The target was an HPr domain-containing protein from Desulfobulbus sp.

Target sequence: MSVESLECRVNNPKGIHCRVATRIAEIVSSHDSQVQIAGSEKSADCASILDILSLALTRNSRVVFTADGRDAAVVLDALQSLLAKTEDP

Starting nanobody binder, numbered sequentially: EVQLVESGGGLVQPGGSLRLSCTTSTSVSSLIVVGWYRQAPGKQRELVASIFNGGGTDYADSMKGRFTISRDNARNTVFLEMNNLTTEDTAVYYCNARLYRRGQPIENYWGQGTQVTVSS

This is the structural model for those sequences.
């Protein structure tokens, strides 16, 4: 078991919009860790697409993911790779 | 459980500088985001600057190079350096911290605020 965190930037020109938020939730659902995302003002459970969207994160926003579970490092790597891309998933 | 104490506010003339401090009751390195907010009379509270646990910083666009957020982990303190102040910067400034604990939603803590007044 482990708890980890990772600071990322949002590189998608449209920010964390619906397609990106959906992909975040899908990645988390396929792993064995509880994941949260924090922006400057708000935080959300990554299992909830609507809560992720409520963060209103734009291009170049900074976020921290926190992951608690047996594959925390693996899920954080996947999320970092997702946010690094400029094209929609 | 986390207590935040702001200090360093006061009266300053336009063009002056102030340094605000936010001292936390827990290690700053264990907080995932620490931010400064302000609320001017008749306005909604707005984000001024944030510092993330990895050291990254974000600033509201209106603060453009005049304000600097930083931290001193040894003193459990986050600073906001404010330069070239104008009357538009008059507000109560609040420190906010977010903490992750295993098995819990991210927790959100506020200080009681410190008054900054910019006046001739």
């Amino acid at each position: 078991m482990s708890v980890e965190s990772l600071e990322c930037r949002v590189n998608n020109p449209k920010g964390i919009h619906c397609r990106v938020a959906t992909r975040i939730a899908e990645i988390v659902s396929s792993h064995d860790s509880q994941v949260q995302i924090a922006g400057s003002e708000k935080s959300a459970d990554c299992a909830s697409i609507l809560d992720i969207l409520s963060l209103a994160l734009t291009r170049n926003s900074r976020v921290v993911f926190t992951a608690d579970g047996r594959d925390a490092a693996v899920v954080l790597d996947a999320l970092q790779s997702l946010l690094a891309k400029t094209e929609d998933p | 459980e986390v207590q935040l104490v702001e200090s360093g506010g006061g009266l300053v003339q336009p063009g002056g500088s102030l340094r605000l401090s936010c001292t936390t009751s827990t290690s700053v390195s264990s907080l995932i985001v620490v931010g400064w907010y302000r609320q001017a009379p008749g306005k909604q509270r707005e984000l001024v600057a944030s510092i993330f646990n990895g050291g990254g910083t974000d600033y509201a666009d209106s603060m453009k190079g005049r304000f600097t957020i930083s931290r001193d982990n040894a003193r459990n303190t986050v600073f906001l350096e404010m330069n070239n102040l104008t009357t538009e910067d008059t507000a109560v400034y609040y420190c906010n911290a977010r903490l992750y604990r295993r098995g819990q939603p991210i927790e959100n803590y506020w200080g009681q605020g410190t008054q900054v007044t910019v006046s001739s």

Every structure and effect described here was predicted by computation, and none was measured in a laboratory.

Gly56→Asn + Ile106→Pro greatly reduced predicted binding relative to the starting design, and the mutant could not be placed reliably on the target. The backbones of binder Gly56 (CDR2) and Ile106 (CDR3) had hydrogen-bonded to target Glu7 and Gln36, respectively. Proline lacks a backbone NH and asparagine is less flexible than glycine, so either mutation could have been responsible.

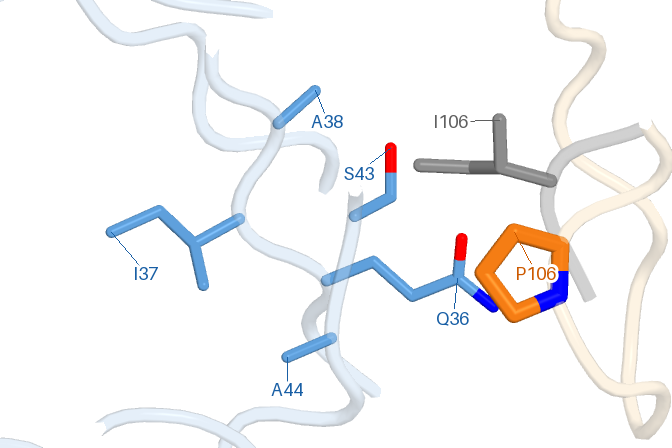
Ile106→Pro, with the old side chain gray, the new one orange and target residues, including Gln36 and Ser43, blue. Each close-up shows one of several predicted models, with close polar atoms joined by dashes; a bond that most other predictions lack is treated as absent in the text.

Val33→Glu + Phe52→Gly gave a much poorer predicted binder with no dependable binding mode. In CDR2, Phe52 had rested against target Gly39, Ser40 and Arg62 to Val64, while Val33 in CDR1 only grazed target Ala38 to Ser40. Removing the ring probably left a cavity, and the added charge may have compounded the loss.

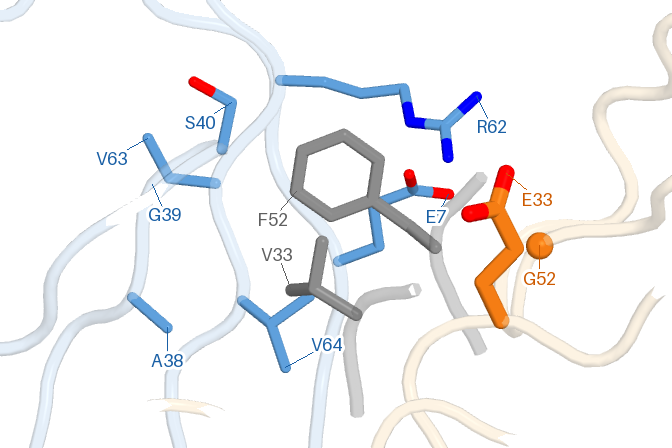
Val33→Glu + Phe52→Gly beside target Gly39, Ser40, Arg62 and Val64.

The predicted effect of Ser50→Asp was strongly negative. This small CDR2 serine had lain against target Ser40, and the mutant yielded no convincing complex. A larger, charged group was probably hard to accommodate there.

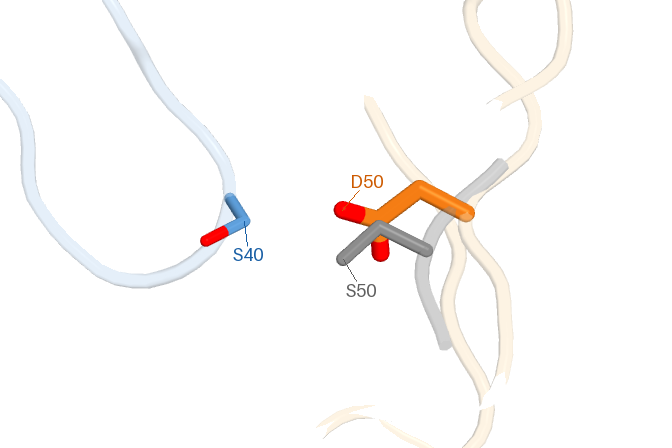
Ser50→Asp beside target Ser40.

Tyr100→Glu + Ile106→Val, both in CDR3, reduced predicted binding. Glu100 hydrogen-bonded to target Thr66 but lost the tyrosine's contact with target Val3. The shorter Val106 only brushed target Gln36 and Ser43, and the backbone bonds from binder positions 104 and 106 to Gln36 disappeared. The new polar contact apparently did not offset these losses.

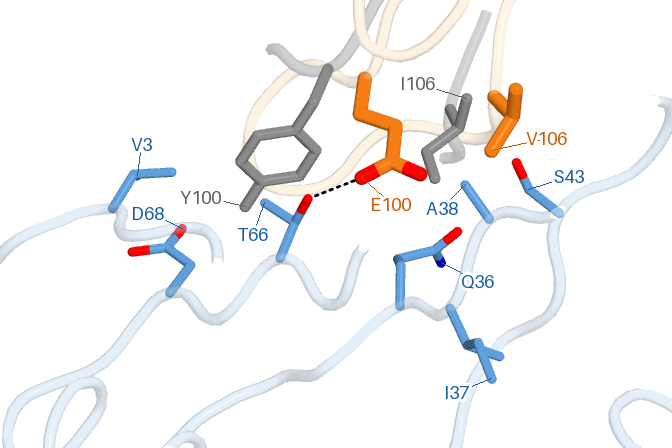
Tyr100→Glu + Ile106→Val with target Val3, Gln36, Ser43 and Thr66.

Glu107→Gln improved predicted binding, and this mutant became the running best. Neither residue at this CDR3 position touched the target consistently. Elsewhere, binder Ile32 gained contact with target Val64 and binder Tyr100 hydrogen-bonded to target Asp68, while binder Ser50 and Arg102 lost their packing against target Ser40 and Val3. Removing a negative charge may have suited this acidic site, but any such effect was indirect.

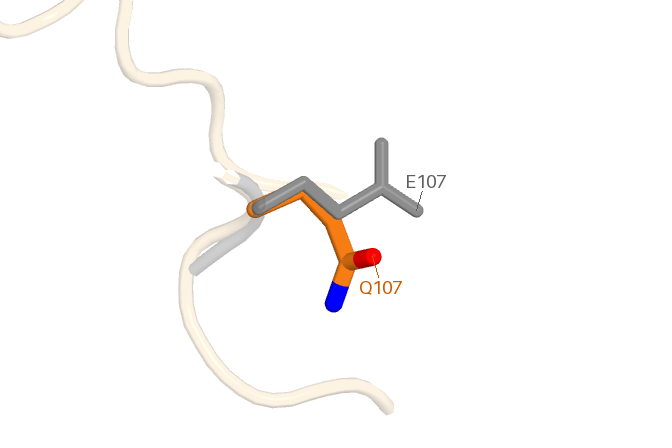
Glu107→Gln, with no target residue near enough to draw.

Against the new running best, Phe52→Leu + Tyr100→Phe was a far poorer predicted binder. Leu52 still met target Glu7 and Arg62 to Val64 but no longer reached the target loop at Gly39 and Ser40. Phe100 kept the tyrosine's packing but, lacking the hydroxyl, lost the hydrogen bond to target Asp68. Either loss could have contributed.

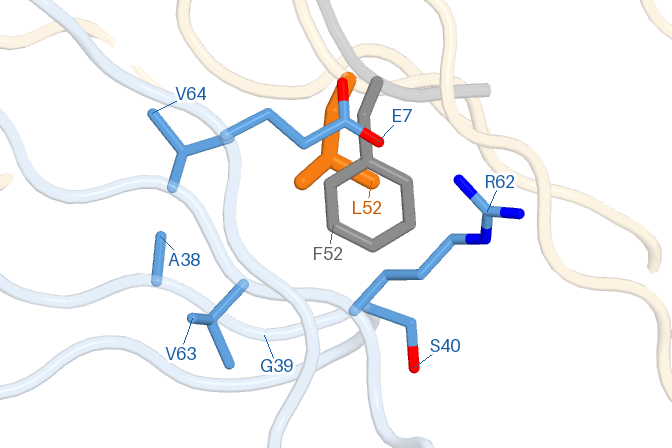
Phe52→Leu among target Glu7, Gly39, Ser40, Arg62 and Val64.

With Ile32→Trp + Tyr100→Ser, predicted binding was sharply reduced and the binder's placement became uncertain. Ile32 in CDR1 had sat against target Val64 and Thr66, where tryptophan may have been too bulky. Serine was also unlikely to span target Val3, Gln36, Thr66 and Asp68 as the tyrosine had.

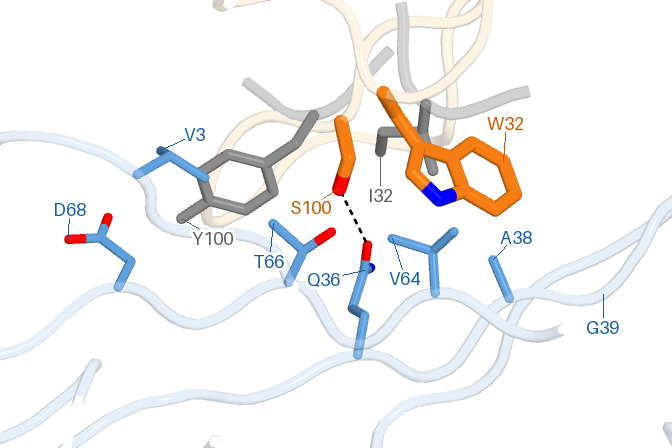
Ile32→Trp + Tyr100→Ser with target Val3, Gln36, Val64, Thr66 and Asp68.

Tyr100→Phe + Gly103→Lys left predicted binding essentially unchanged and was not carried forward. Phe100 lay against target Val3, Thr66 and Ala67, and the hydrogen bond to target Asp68 now came from the backbone of Lys103 in CDR3. The hydroxyl thus seemed dispensable, which cast suspicion on Leu52 in the earlier pair, although Lys103 may have compensated here.

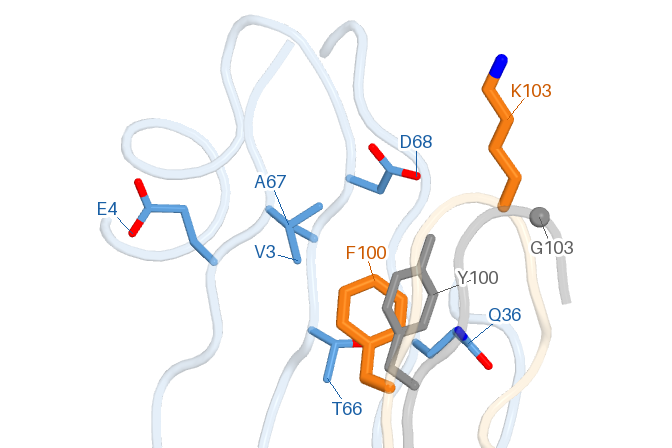
Tyr100→Phe + Gly103→Lys near target Val3, Thr66, Ala67 and Asp68.

Tyr100→Asp alone had a negative predicted effect. Aspartate hydrogen-bonded to target Gln36 and Thr66 but gave up contact with target Val3 and Asp68. This suggested that nonpolar contact mattered more here than added hydrogen bonds, or that a carboxylate near Asp68 was repelled.

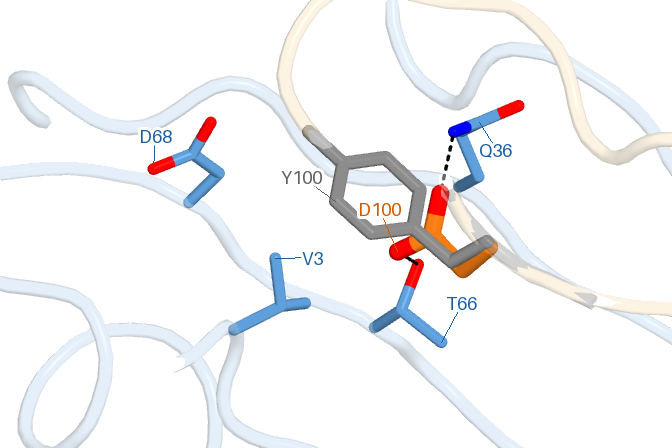
Tyr100→Asp with target Val3, Gln36, Thr66 and Asp68.

Tyr100→Glu + Ile106→Val, now on the Gln107 background, greatly reduced predicted binding. Glu100 again bonded to target Thr66 while losing target Val3, and it lost target Asp68 as well. Val106 kept only target Ser43, and the CDR3 backbone again let go of target Gln36.

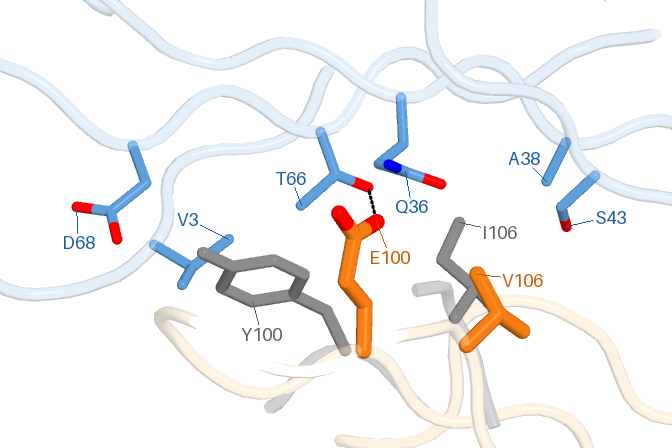
Tyr100→Glu + Ile106→Val near target Val3, Gln36, Ser43, Thr66 and Asp68.

Ile32→Phe + Gly54→Glu produced a much poorer predicted binder that had no well-defined position on the target. The backbone of Gly54 in CDR2 had bonded to target Glu7, so a glutamate there would have brought like charges together. An aromatic ring at binder position 32 may also have crowded target Val64.

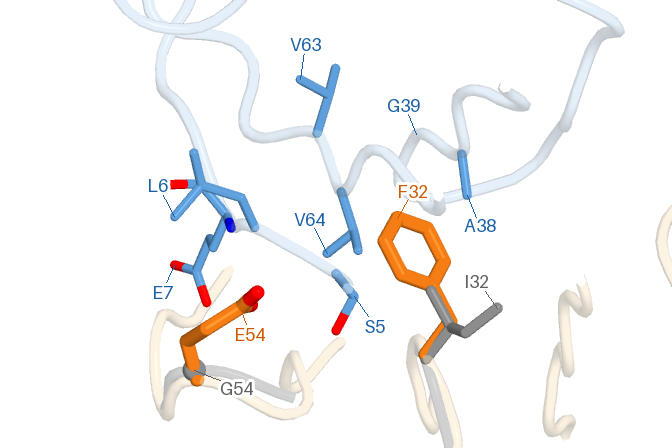
Ile32→Phe + Gly54→Glu, laid onto the running best's pose, near target Glu7 and Val64.

Arg98→Gln + Tyr100→Val greatly improved predicted binding, and both CDR3 mutations joined Gln107 in the running best. Arg98 had bonded along the target backbone from Gly39 to Lys42 and to target Ser43, whereas Gln98 kept only the bonds to Gly39 and Ser40. Val100 retained contact with target Val3 and Thr66. Binder Ser50 and Arg102 gained hydrogen bonds to target Ser40 and the target Met1 backbone, respectively. Glutamine may have satisfied the loop without burying a charge, and valine may have supplied enough nonpolar surface, but their contributions were not separated.

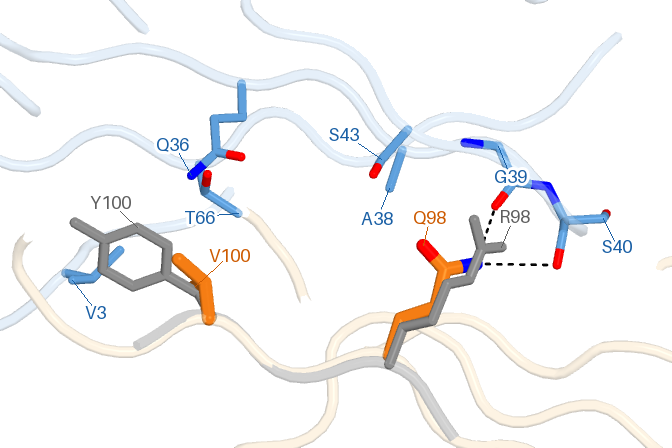
Arg98→Gln + Tyr100→Val with target Val3, Gly39, Ser40 and Thr66.

Pro105→Gly reduced predicted binding. Both residues only skimmed target Gln36, yet binder Gln104 lost its backbone bond to that residue and binder Arg102 its packing against target Asp68, while binder Ile106 gained contact with target Thr66. Proline had probably helped to hold CDR3 in shape.

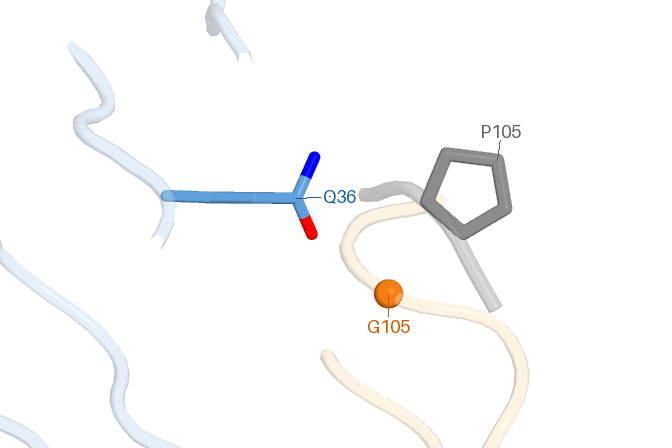
Pro105→Gly beside target Gln36.

For Gly56→Asn + Arg101→Phe, the predicted effect was strongly negative, and no reliable complex emerged. The binder's Gly56 backbone had bonded to target Glu7, whereas Arg101 in CDR3 hardly reached target Val3. Asn56 had also been present in the first mutant, making it the likelier cause.

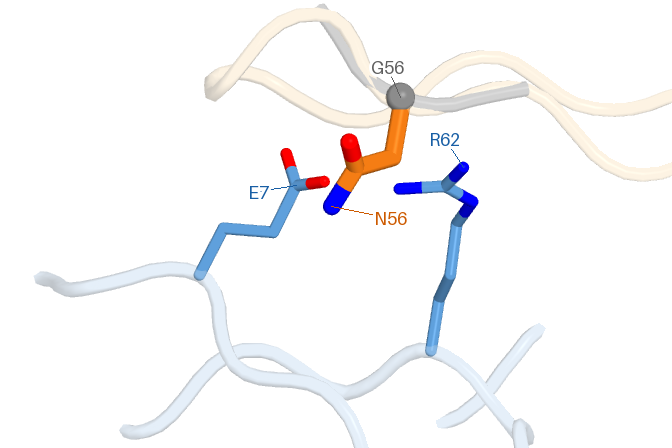
Gly56→Asn, laid onto the running best's pose, beside target Glu7 and Arg62.

Gly54→Ser + Gly56→Ser was a poorer predicted binder. The glycines' backbone bonds to target Glu7 gave way to a hydrogen bond from Ser54, while Ser56 leaned on target Arg62. Framework Tyr37 and Arg45 gained polar contacts with target Glu41, but binder Ile32, Leu47 and Ser50 lost interactions. Even small side chains in this turn appeared to shift the interface.

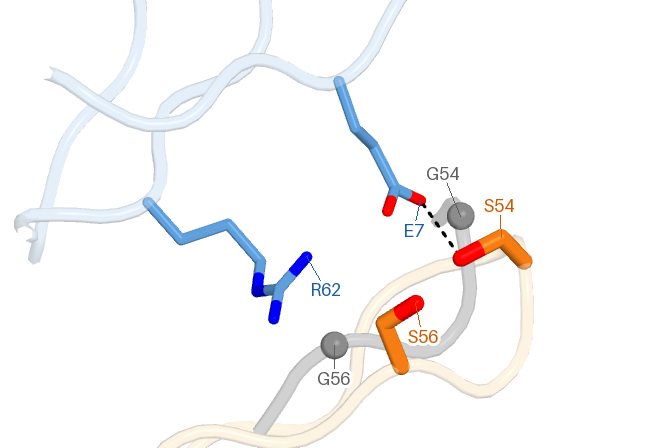
Gly54→Ser + Gly56→Ser with target Glu7 and Arg62.

Phe52→Trp greatly reduced predicted binding. Tryptophan stayed against target Gly39, Arg62 and Val64 and reached Val63, but lost target Glu7 and Ser40. The hydrogen bonds from binder Ser50 and Asn53 to target Ser40 and Ser5 also broke. The larger ring probably displaced its neighbors from a site that fitted phenylalanine closely.

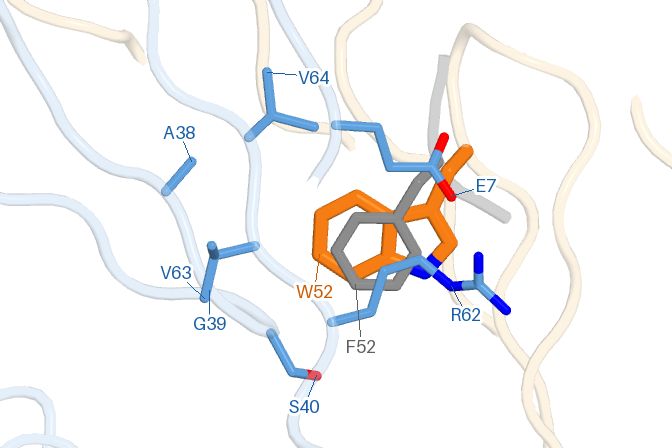
Phe52→Trp among target Glu7, Gly39, Ser40, Arg62 and Val64.

Gly55→Lys + Gly56→Phe had a large negative predicted effect and left the binding mode unresolved. Both CDR2 glycines had offered backbone bonds to target Glu7. Bulky residues probably distorted the turn, outweighing any attraction between the lysine and that glutamate.

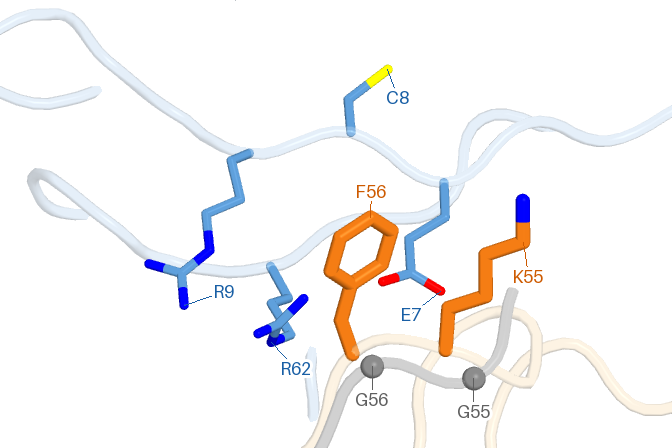
Gly55→Lys + Gly56→Phe, laid onto the running best's pose, near target Glu7, Arg9 and Arg62.

Leu99→Tyr + Arg101→Phe gave a better predicted binder and was carried forward. Neither new CDR3 residue made lasting contact with the target, while binder Ser50 lost its bond to target Ser40 and binder Arg102 its packing against target Asp68. The contacts therefore did not explain the gain. Tolerance of Phe101 did, however, further implicate Asn56 in the earlier pairing.

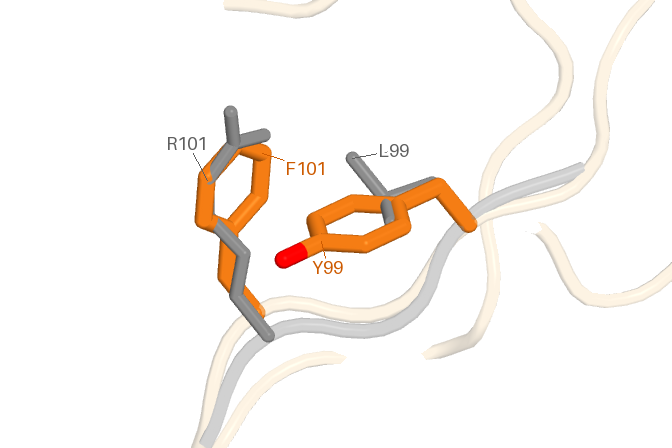
Leu99→Tyr + Arg101→Phe, with no target residue near enough to draw.

The best design overall carried Arg98→Gln + Leu99→Tyr + Tyr100→Val + Arg101→Phe + Glu107→Gln, all in CDR3. It was a far better predicted binder than the starting nanobody, with a confidently modelled interface.

Final sequence: EVQLVESGGGLVQPGGSLRLSCTTSTSVSSLIVVGWYRQAPGKQRELVASIFNGGGTDYADSMKGRFTISRDNARNTVFLEMNNLTTEDTAVYYCNAQYVFRGQPIQNYWGQGTQVTVSS

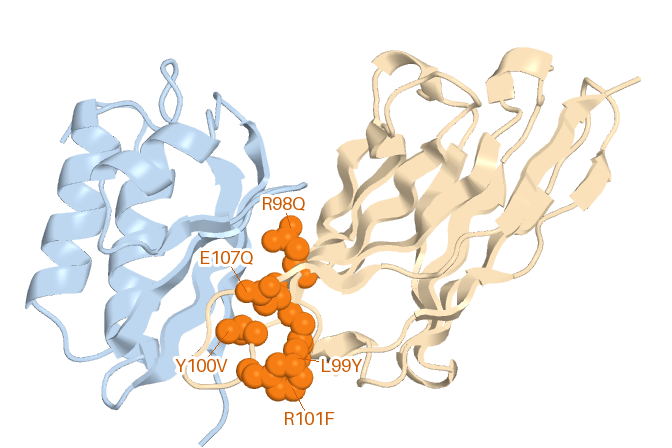
The final complex, with the target pale blue, the binder pale orange and side chains that differ from the start as orange spheres.

Overall, the predictions favored an intact CDR2: phenylalanine at binder position 52 between target Ser40 and Val64, glycines at 54 to 56 presenting their backbone to target Glu7, and a small neutral residue at 50. Binder Asp58 formed a salt bridge with target Arg62, and framework Tyr37 and Leu47 lay against target Glu41, although none of these was varied. Binder Ile32 covered target Val64 and Thr66, but was changed only in pairs.

In CDR3, the favored combination was neutral Gln98 bonding to the backbone of target Gly39 and Ser40, with compact, nonpolar Val100 against target Val3. Binder Gln104, Pro105 and Ile106 were best left in place beside target Gln36, and Arg102 reached target Met1 and Asp68. Away from direct contact, the predictions preferred Gln107 and the aromatic pair at 99 and 101. They disfavored acidic residues at binder positions 50 and 100, a smaller or larger side chain at 52, side chains in the glycine turn and glycine at 105. On the weaker evidence of paired mutations, they also disfavored aromatics at 32 and replacement of Ile106.